# Mutating an antibody against a Pseudorhodobacter DUF6455 domain-containing protein

Target sequence: MTNTAPCPTTTKLLSELTEKLGLPLPEMVGRGLIPAKVAAQMEQNCSACPNPAKCQSYLAAQSGKLDAPPHFCVNTRLLTFLSKTLPKAP

Starting antibody Fv, numbered sequentially along each chain: VH: EVKLEESGGGLVQPGGSMKLSCVASGFTIKSRFMNWVRQSPEKGLDWVAEITYLANKLVTHYAESVKGRFTISRDDSKNSVYLQMNNLRPEDTGIYYCTPLESDYDYWGQGTLVTVSA VL: DVVMTQTPLSLPVSLGDQASISCRSSQSVVNEFGITLLHWFLQKPGQSPKLLIYKVSNRYSGVPERFSGSGSGTDFTLKISRVEAEDLGVYFCSQGAKYPITFGGGTKLEIK

Predicted complex (target, then binder):
Amino acid sequence: MTNTAPCPTTTKLLSELTEKLGLPLPEMVGRGLIPAKVAAQMEQNCSACPNPAKCQSYLAAQSGKLDAPPHFCVNTRLLTFLSKTLPKAP
Amino acid sequence: EVKLEESGGGLVQPGGSMKLSCVASGFTIKSRFMNWVRQSPEKGLDWVAEITYLANKLVTHYAESVKGRFTISRDDSKNSVYLQMNNLRPEDTGIYYCTPLESDYDYWGQGTLVTVSA
Amino acid sequence: DVVMTQTPLSLPVSLGDQASISCRSSQSVVNEFGITLLHWFLQKPGQSPKLLIYKVSNRYSGVPERFSGSGSGTDFTLKISRVEAEDLGVYFCSQGAKYPITFGGGTKLEIK
């Protein structure tokens, strides 16, 4: 057993990031705010991410809520769009 | 076991106030869309209000018939949702349910009866 | 507001019959992401409503295959292929696409 915590899956990293952004993807899909296909695409993007360890280190350093996704995130444009669009829906 | 328990209903005169509570157990409300829905013989099922956090902002919506009179709120530390009802009218009479209204998370409490009568 | 109109208001049946309930919306119930947020609930006597069908045609967990939903635009239908005693109660449609969230007036399924 290593002296470090187990490396979380990309699904777990996405879940932690979206939780800190206030964008709970499963509940948003269940409420119908976004298609399941969009949530699945975000998970696929994370699974192909070249550096999940950078995401893990970034999230570990965060002590609270995030206003925006980190610029290095493969999902940064979509998460930024959702953060700006959904709370202000007409 | 997932449970939602509404409480705080009772008899109140028109113009009065009342606060309903909904306590969740077996899941956390933190990430959920939580709703109050009421039911009466005259109106059937009648959506009242919704509360959630979205992009770390409190987002609320109200039925037009209750705007300005009712306030939905939450306390995540108590895993609870509330409905403050002011200036009550006879047409507010009904059984009040608390529910997420989610397609894969269908839980309703047993309801709490609110009777607004002179 | 989106008005949800159900027909019939009362639907008397014999056990084993096919039943069909209509829900018509006054406006589109498709949200900005193209999701049709039209749902069906069953309320049995003395109970809270329970979700039956979501997003037009998807059965909620534990709902028998004899229940099916269909429709598009503003016209939606719930069908029960073979009514059983446990199916009796009041059926409601709802839409969640536009605030305020609205419900139909209900259809009472009852024995002739």
């Amino acid at each position: 057993m290593t002296n470090t915590a187990p490396c979380p899956t990309t699904t777990k990293l996405l879940s932690e990031l979206t939780e800190k952004l206030g964008l709970p993807l499963p509940e948003m899909v269940g409420r119908g705010l976004i298609p399941a296909k969009v949530a699945a695409q975000m998970e696929q993007n994370c699974s192909a991410c070249p550096n999940p360890a950078k995401c893990q280190s970034y999230l570990a350093a965060q002590s609270g809520k995030l206003d925006a996704p980190p610029h290095f995130c493969v999902n940064t444009r979509l998460l930024t769009f959702l953060s700006k669009t959904l709370p202000k829906a007409p | 076991e997932v449970k939602l328990e509404e409480s705080g209903g009772g008899l109140v005169q028109p113009g009065g106030s009342m606060k309903l509570s909904c306590v969740a157990s077996g899941f956390t409300i933190k990430s959920r869309f939580m709703n109050w829905v009421r039911q009466s013989p005259e109106k059937g099922l009648d959506w009242v209000a919704e509360i959630t956090y979205l992009a770390n902002k409190l987002v609320t919506h109200y039925a037009e018939s209750v705007k300005g009179r009712f306030t939905i709120s939450r306390d995540d530390s108590k895993n609870s949702v509330y409905l403050q009802m002011n200036n009550l009218r006879p047409e507010d009479t009904g059984i009040y349910y608390c529910t997420p209204l989610e397609s894969d998370y269908d839980y309703w409490g047993q309801g709490t009866l609110v009777t607004v009568s002179a | 507001d989106v008005v949800m109109t159900q027909t019939p208001l009362s639907l008397p049946v014999s056990l084993g019959d096919q039943a069909s309930i209509s829900c018509r919306s006054s406006q589109s119930v498709v949200n900005e992401f193209g999701i049709t947020l039209l749902h069906w609930f069953l309320q049995k006597p003395g109970q809270s409503p329970k979700l039956l069908i979501y997003k037009v045609s998807n059965r909620y967990s534990g709902v028998p295959e004899r229940f099916s939903g269909s429709g598009s635009g503003t016209d939606f239908t719930l069908k029960i292929s073979r009514v059983e005693a446990e199916d009796l109660g009041v059926y409601f449609c709802s839409q969640g696409a536009k605030y305020p969230i609205t419900f139909g007036g209900g259809t009472k399924l009852e024995i002739k």

All structures and binding effects described here are computed predictions, not measurements.

## 1. Heavy Asn56Asp

Heavy Asn56Asp is predicted to weaken binding. In the parent, the best design so far, this CDR-H2 asparagine hydrogen-bonds to the backbone of target Lys20, Leu21 and Leu66 and rests against Lys65. Aspartate cannot donate hydrogen bonds to backbone carbonyls, a plausible cause, though the variant's pose is too uncertain to confirm it.

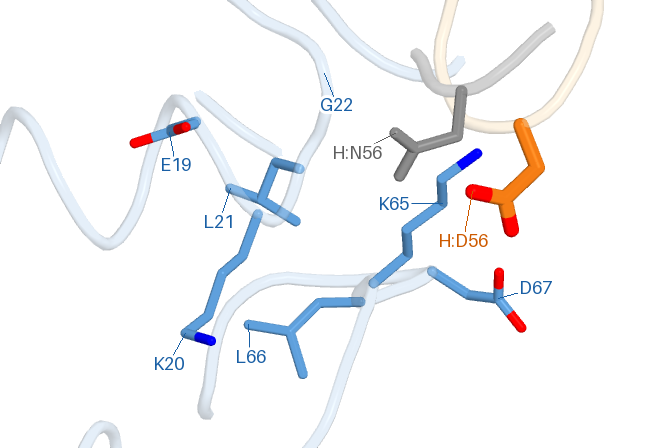
Heavy Asn56Asp laid onto the parent's pose near target Lys20, Leu21, Lys65 and Leu66, with the old side chain gray, the new one orange and the target blue. Each close-up shows one of several predicted models, with close polar atoms joined by dashes; the text follows the consensus of the predictions, so the two can differ.

## 2. Heavy Ser31His and Asn56Arg

Modelling places heavy Ser31His with Asn56Arg below the parent. Ser31, in CDR-H1, sits against target Pro24 and hydrogen-bonds to Glu27. Both replacements are bulkier and may crowd their sites, but no reliable pose emerges and their effects cannot be separated.

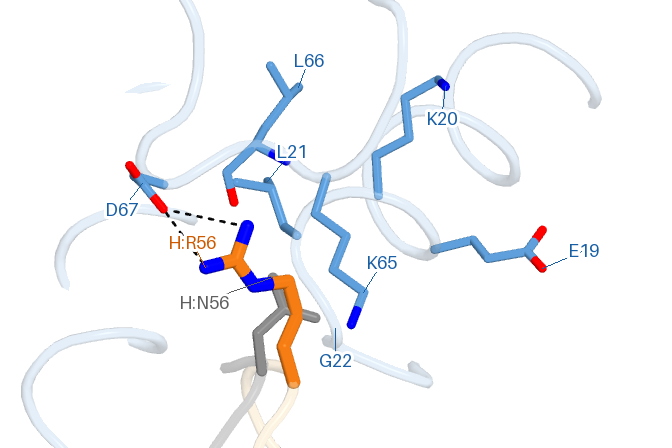
Heavy Asn56Arg near target Lys20, Leu21, Lys65 and Leu66.

## 3. Heavy Leu101Val

With heavy Leu101Val, the antibody's hold on the target is expected to tighten. This CDR-H3 position only grazes target Arg31 with either side chain, while heavy Phe33 gains contact with target Met28. The smaller valine may let its neighbors settle closer. This variant becomes the parent.

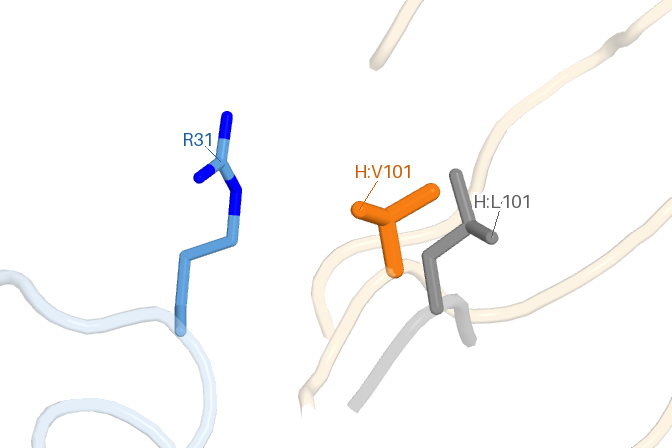
Heavy Leu101Val beside target Arg31.

## 4. Heavy Ser31Thr and Glu102Asp, light Tyr99Phe

Carrying heavy Ser31Thr and Glu102Asp plus light Tyr99Phe, the antibody is predicted to bind more strongly than the parent. Thr31 keeps serine's contacts, including the hydrogen bond to target Glu27. The shorter Asp102 leaves target Glu27 and Arg31 but still touches Gly30, perhaps easing repulsion between the acids. In CDR-L3, Phe99 trades a hydrogen bond to target Arg31 for packing against Pro90. No single mutation can take the credit, and all three carry forward.

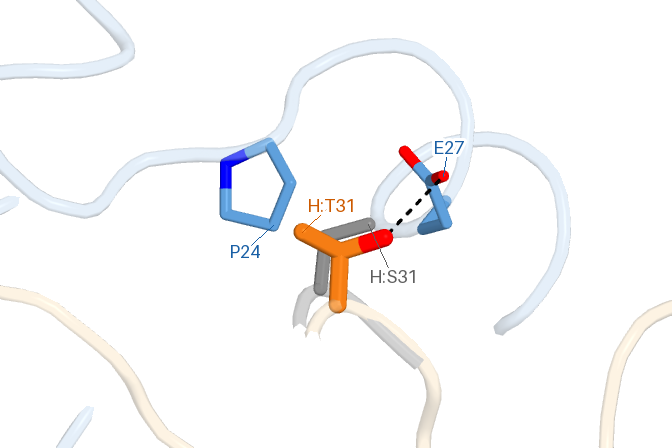
Heavy Ser31Thr beside target Pro24 and Glu27.

## 5. Light Phe33His, Ile35Val and Leu37Phe

With light Phe33His, Ile35Val and Leu37Phe, predicted binding trails the parent's by a wide margin. These CDR-L1 residues cover the target loop from Gly32 to Pro35. His33 adds a hydrogen bond to the backbone of target Leu33 but loses Phe81 and Leu82. Val35 has no lasting contact, while Phe37 extends to target Arg31. Lost hydrophobic packing may outweigh the additions.

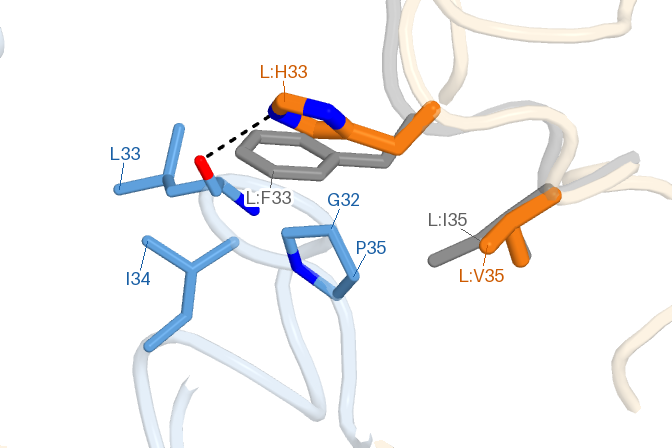
Light Phe33His and Ile35Val by target Gly32 to Pro35, with the parent laid onto the new pose.

## 6. Heavy Asp104Ile, light Phe33Tyr

Together, heavy Asp104Ile and light Phe33Tyr weaken computed binding sharply. In CDR-H3, Ile104 meets target Pro26, where aspartate only brushed Gly30. Tyr33 keeps target Leu33 and Pro35 but loses Ile34, Phe81 and Leu82, and heavy Ser103 loses its backbone-to-backbone hydrogen bond with target Gly30. The tyrosine hydroxyl may suit this greasy patch poorly, though either mutation could be responsible.

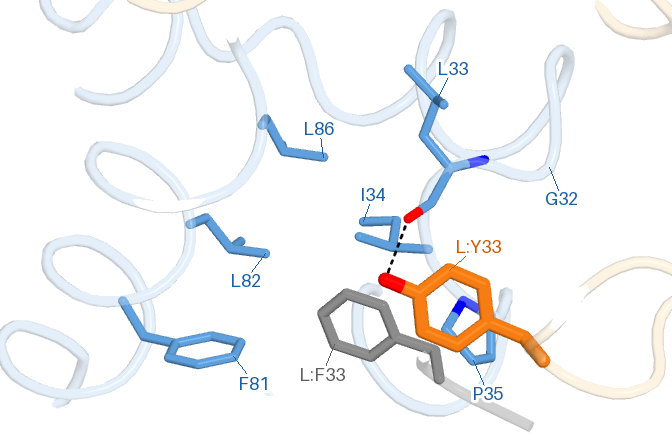
Light Phe33Tyr near target Leu33, Ile34, Pro35, Phe81 and Leu82.

## 7. Heavy Arg32Lys, light Gly96Thr

The prediction for heavy Arg32Lys with light Gly96Thr lands above the parent. In CDR-H1, Lys32 forms a salt bridge with target Glu27, which the parent's arginine only leans against. In CDR-L3, Thr96 keeps glycine's backbone hydrogen bond to target Arg31 and may stiffen its own loop. Either could help, and both join the parent.

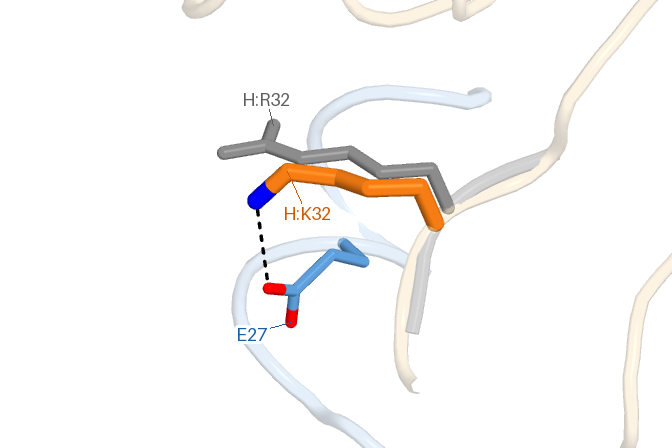
Heavy Arg32Lys beside target Glu27.

## 8. Heavy Asp104Ile

With heavy Asp104Ile alone, the predicted grip stays about the same. Isoleucine packs against target Pro26 and Gly30, but heavy Val101 and Asp102 lose their contacts, so gains and losses may cancel. The parent keeps Asp104. This points toward light Phe33Tyr as the trouble in variant 6, although that variant had a different parent.

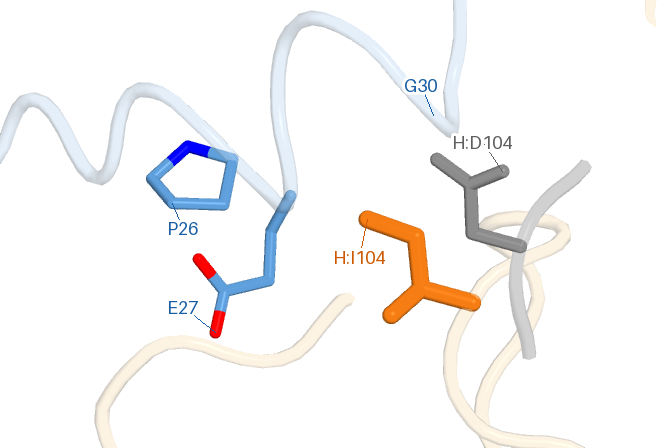
Heavy Asp104Ile near target Pro26, Glu27 and Gly30.

## 9. Light Phe99Ile

Carrying light Phe99Ile, the antibody is expected to be a weaker binder than the parent. Phenylalanine lies against target Pro90, whereas isoleucine only skims Pro90 and Arg31. Aromatic rings stack well on proline, and a shorter, branched side chain probably cannot supply that surface.

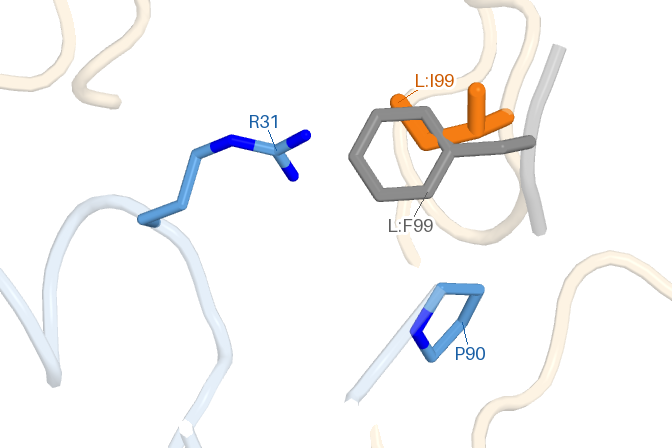
Light Phe99Ile near target Arg31 and Pro90.

## 10. Heavy Lys30Glu, light Phe33Tyr

Modelled binding with heavy Lys30Glu and light Phe33Tyr falls short of the parent's. In CDR-H1, Glu30 forms a salt bridge with target Lys65, where the parent's lysine has no stable partner. But Tyr33 again loses target Ile34, and heavy Phe33 and Leu54 both lose target Met28. The new charge pair apparently does not make up for that packing.

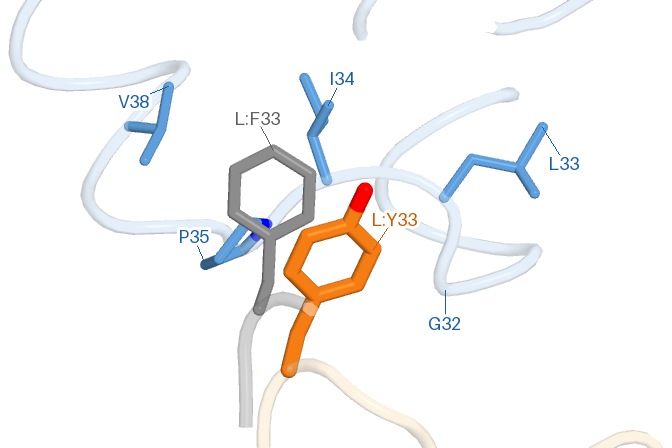
Light Phe33Tyr beside target Leu33, Ile34 and Pro35.

## 11. Light Ile101Asn

Light Ile101Asn is predicted to weaken binding greatly. This CDR-L3 isoleucine scarcely reaches target Arg31, and asparagine makes no consistent contact, so direct contacts explain little. Heavy Val101 and Asp102 also come away from the target, suggesting that the isoleucine helps support the neighboring loops.

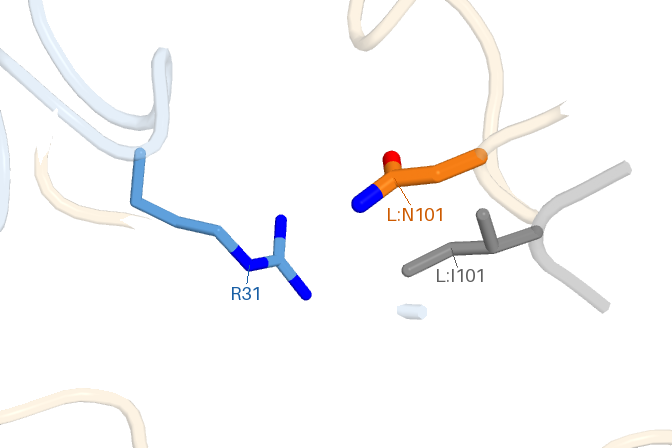
Light Ile101Asn near target Arg31.

## 12. Heavy Lys30Glu and Tyr105Ser, light Phe33Tyr

Computation puts heavy Lys30Glu and Tyr105Ser with light Phe33Tyr below the parent. Position 105, in CDR-H3, makes no lasting target contact as either residue. As in variant 10, Glu30 pairs with target Lys65 while packing on Ile34 and Met28 is lost. Heavy Ser103 also drops its backbone-to-backbone bond to target Gly30. Tyr33 remains a suspect, though it never appears alone.

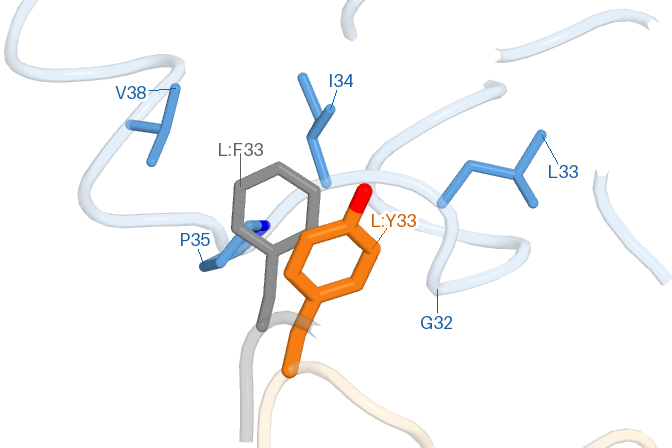
Light Phe33Tyr near the target loop from Gly32 to Pro35.

## 13. Light Phe99Trp

With light Phe99Trp, the hold on the target is expected to remain much as it is. Tryptophan packs against target Pro90 just as phenylalanine does, consistent with an aromatic face mattering more than extra size. The parent keeps Phe99.

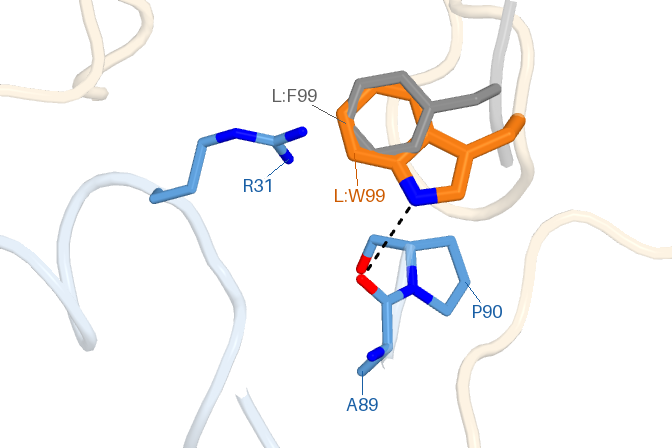
Light Phe99Trp near target Arg31, Ala89 and Pro90.

## 14. Heavy Asn56Lys, light Phe99Tyr

Carrying heavy Asn56Lys and light Phe99Tyr, the antibody is predicted to bind far more weakly than the parent. Lys56 hydrogen-bonds to the backbone of target Leu66 and Asp67 but gives up the bonds to Lys20 and Leu21. Tyr99 leaves target Pro90 and regains its hydrogen bond to Arg31. Both may contribute, though the result fits the earlier losses on replacing Asn56.

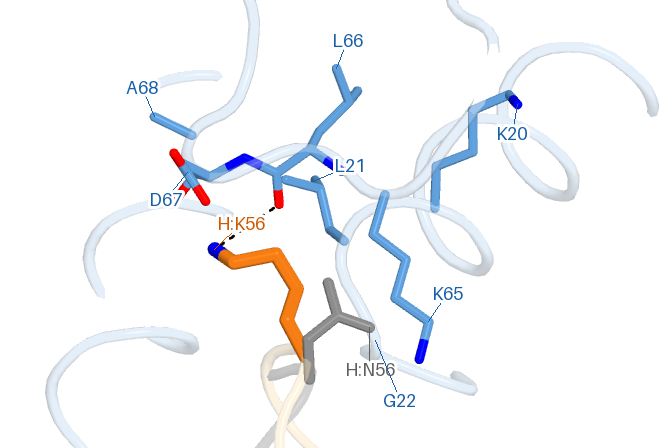
Heavy Asn56Lys near target Lys20, Leu21, Leu66 and Asp67.

## 15. Light Ile35Tyr

Computed binding with light Ile35Tyr falls far behind the parent's. Tyrosine keeps the packing on target Ile34 and Pro35, adds Gly32, and hydrogen-bonds to the backbone of Ile34 and Ala36. Elsewhere, however, heavy Phe33 loses target Met28, and heavy Asp102 leaves target Gly30 and sits near the like-charged Glu27. The large ring may shift the whole antibody into a poorer fit.

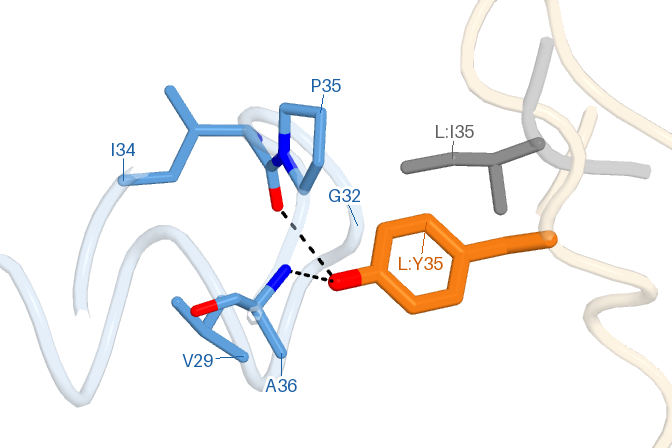
Light Ile35Tyr near target Gly32, Ile34, Pro35 and Ala36.

## What this target wants from a binder

The best design is variant 7, carrying heavy Ser31Thr, Arg32Lys, Leu101Val and Glu102Asp with light Gly96Thr and Tyr99Phe. Its predicted binding is far better than the starting antibody's, and its modelled interface is moderately confident.

Final sequence: VH: EVKLEESGGGLVQPGGSMKLSCVASGFTIKTKFMNWVRQSPEKGLDWVAEITYLANKLVTHYAESVKGRFTISRDDSKNSVYLQMNNLRPEDTGIYYCTPVDSDYDYWGQGTLVTVSA VL: DVVMTQTPLSLPVSLGDQASISCRSSQSVVNEFGITLLHWFLQKPGQSPKLLIYKVSNRYSGVPERFSGSGSGTDFTLKISRVEAEDLGVYFCSQTAKFPITFGGGTKLEIK

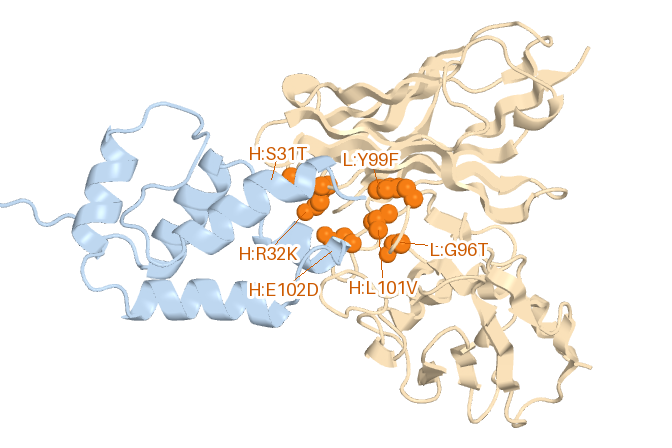
The final complex, with the target pale blue, the antibody pale orange and the side chains that differ from the start as orange spheres.

The predictions favor polar partners for the target helix spanning Glu27 to Arg31. A small hydroxyl side chain at heavy 31 and lysine at heavy 32 engage Glu27, while heavy Glu50 pairs with Arg31 and heavy Ser103 hydrogen-bonds to Gly30. Nearby, compact valine is preferred to leucine at heavy 101. Heavy 56 is best left as asparagine, whose neutral amide bridges the target backbone at Lys20, Leu21 and Leu66.

They also favor well-fitted hydrophobic packing: heavy Phe33 and Leu54 on target Met28, light Phe33 and Ile35 on target Ile34 and Pro35, and phenylalanine or tryptophan at light 99 on target Pro90. Light 101 should keep its isoleucine despite its minimal contact.

The predictions argue against charge at heavy 56, polar rings at light 33, tyrosine at light 35, isoleucine at light 99 and asparagine at light 101, though the light 33 evidence comes only from combined mutations. In these models, a new hydrogen bond or salt bridge is a poor trade when it costs established packing.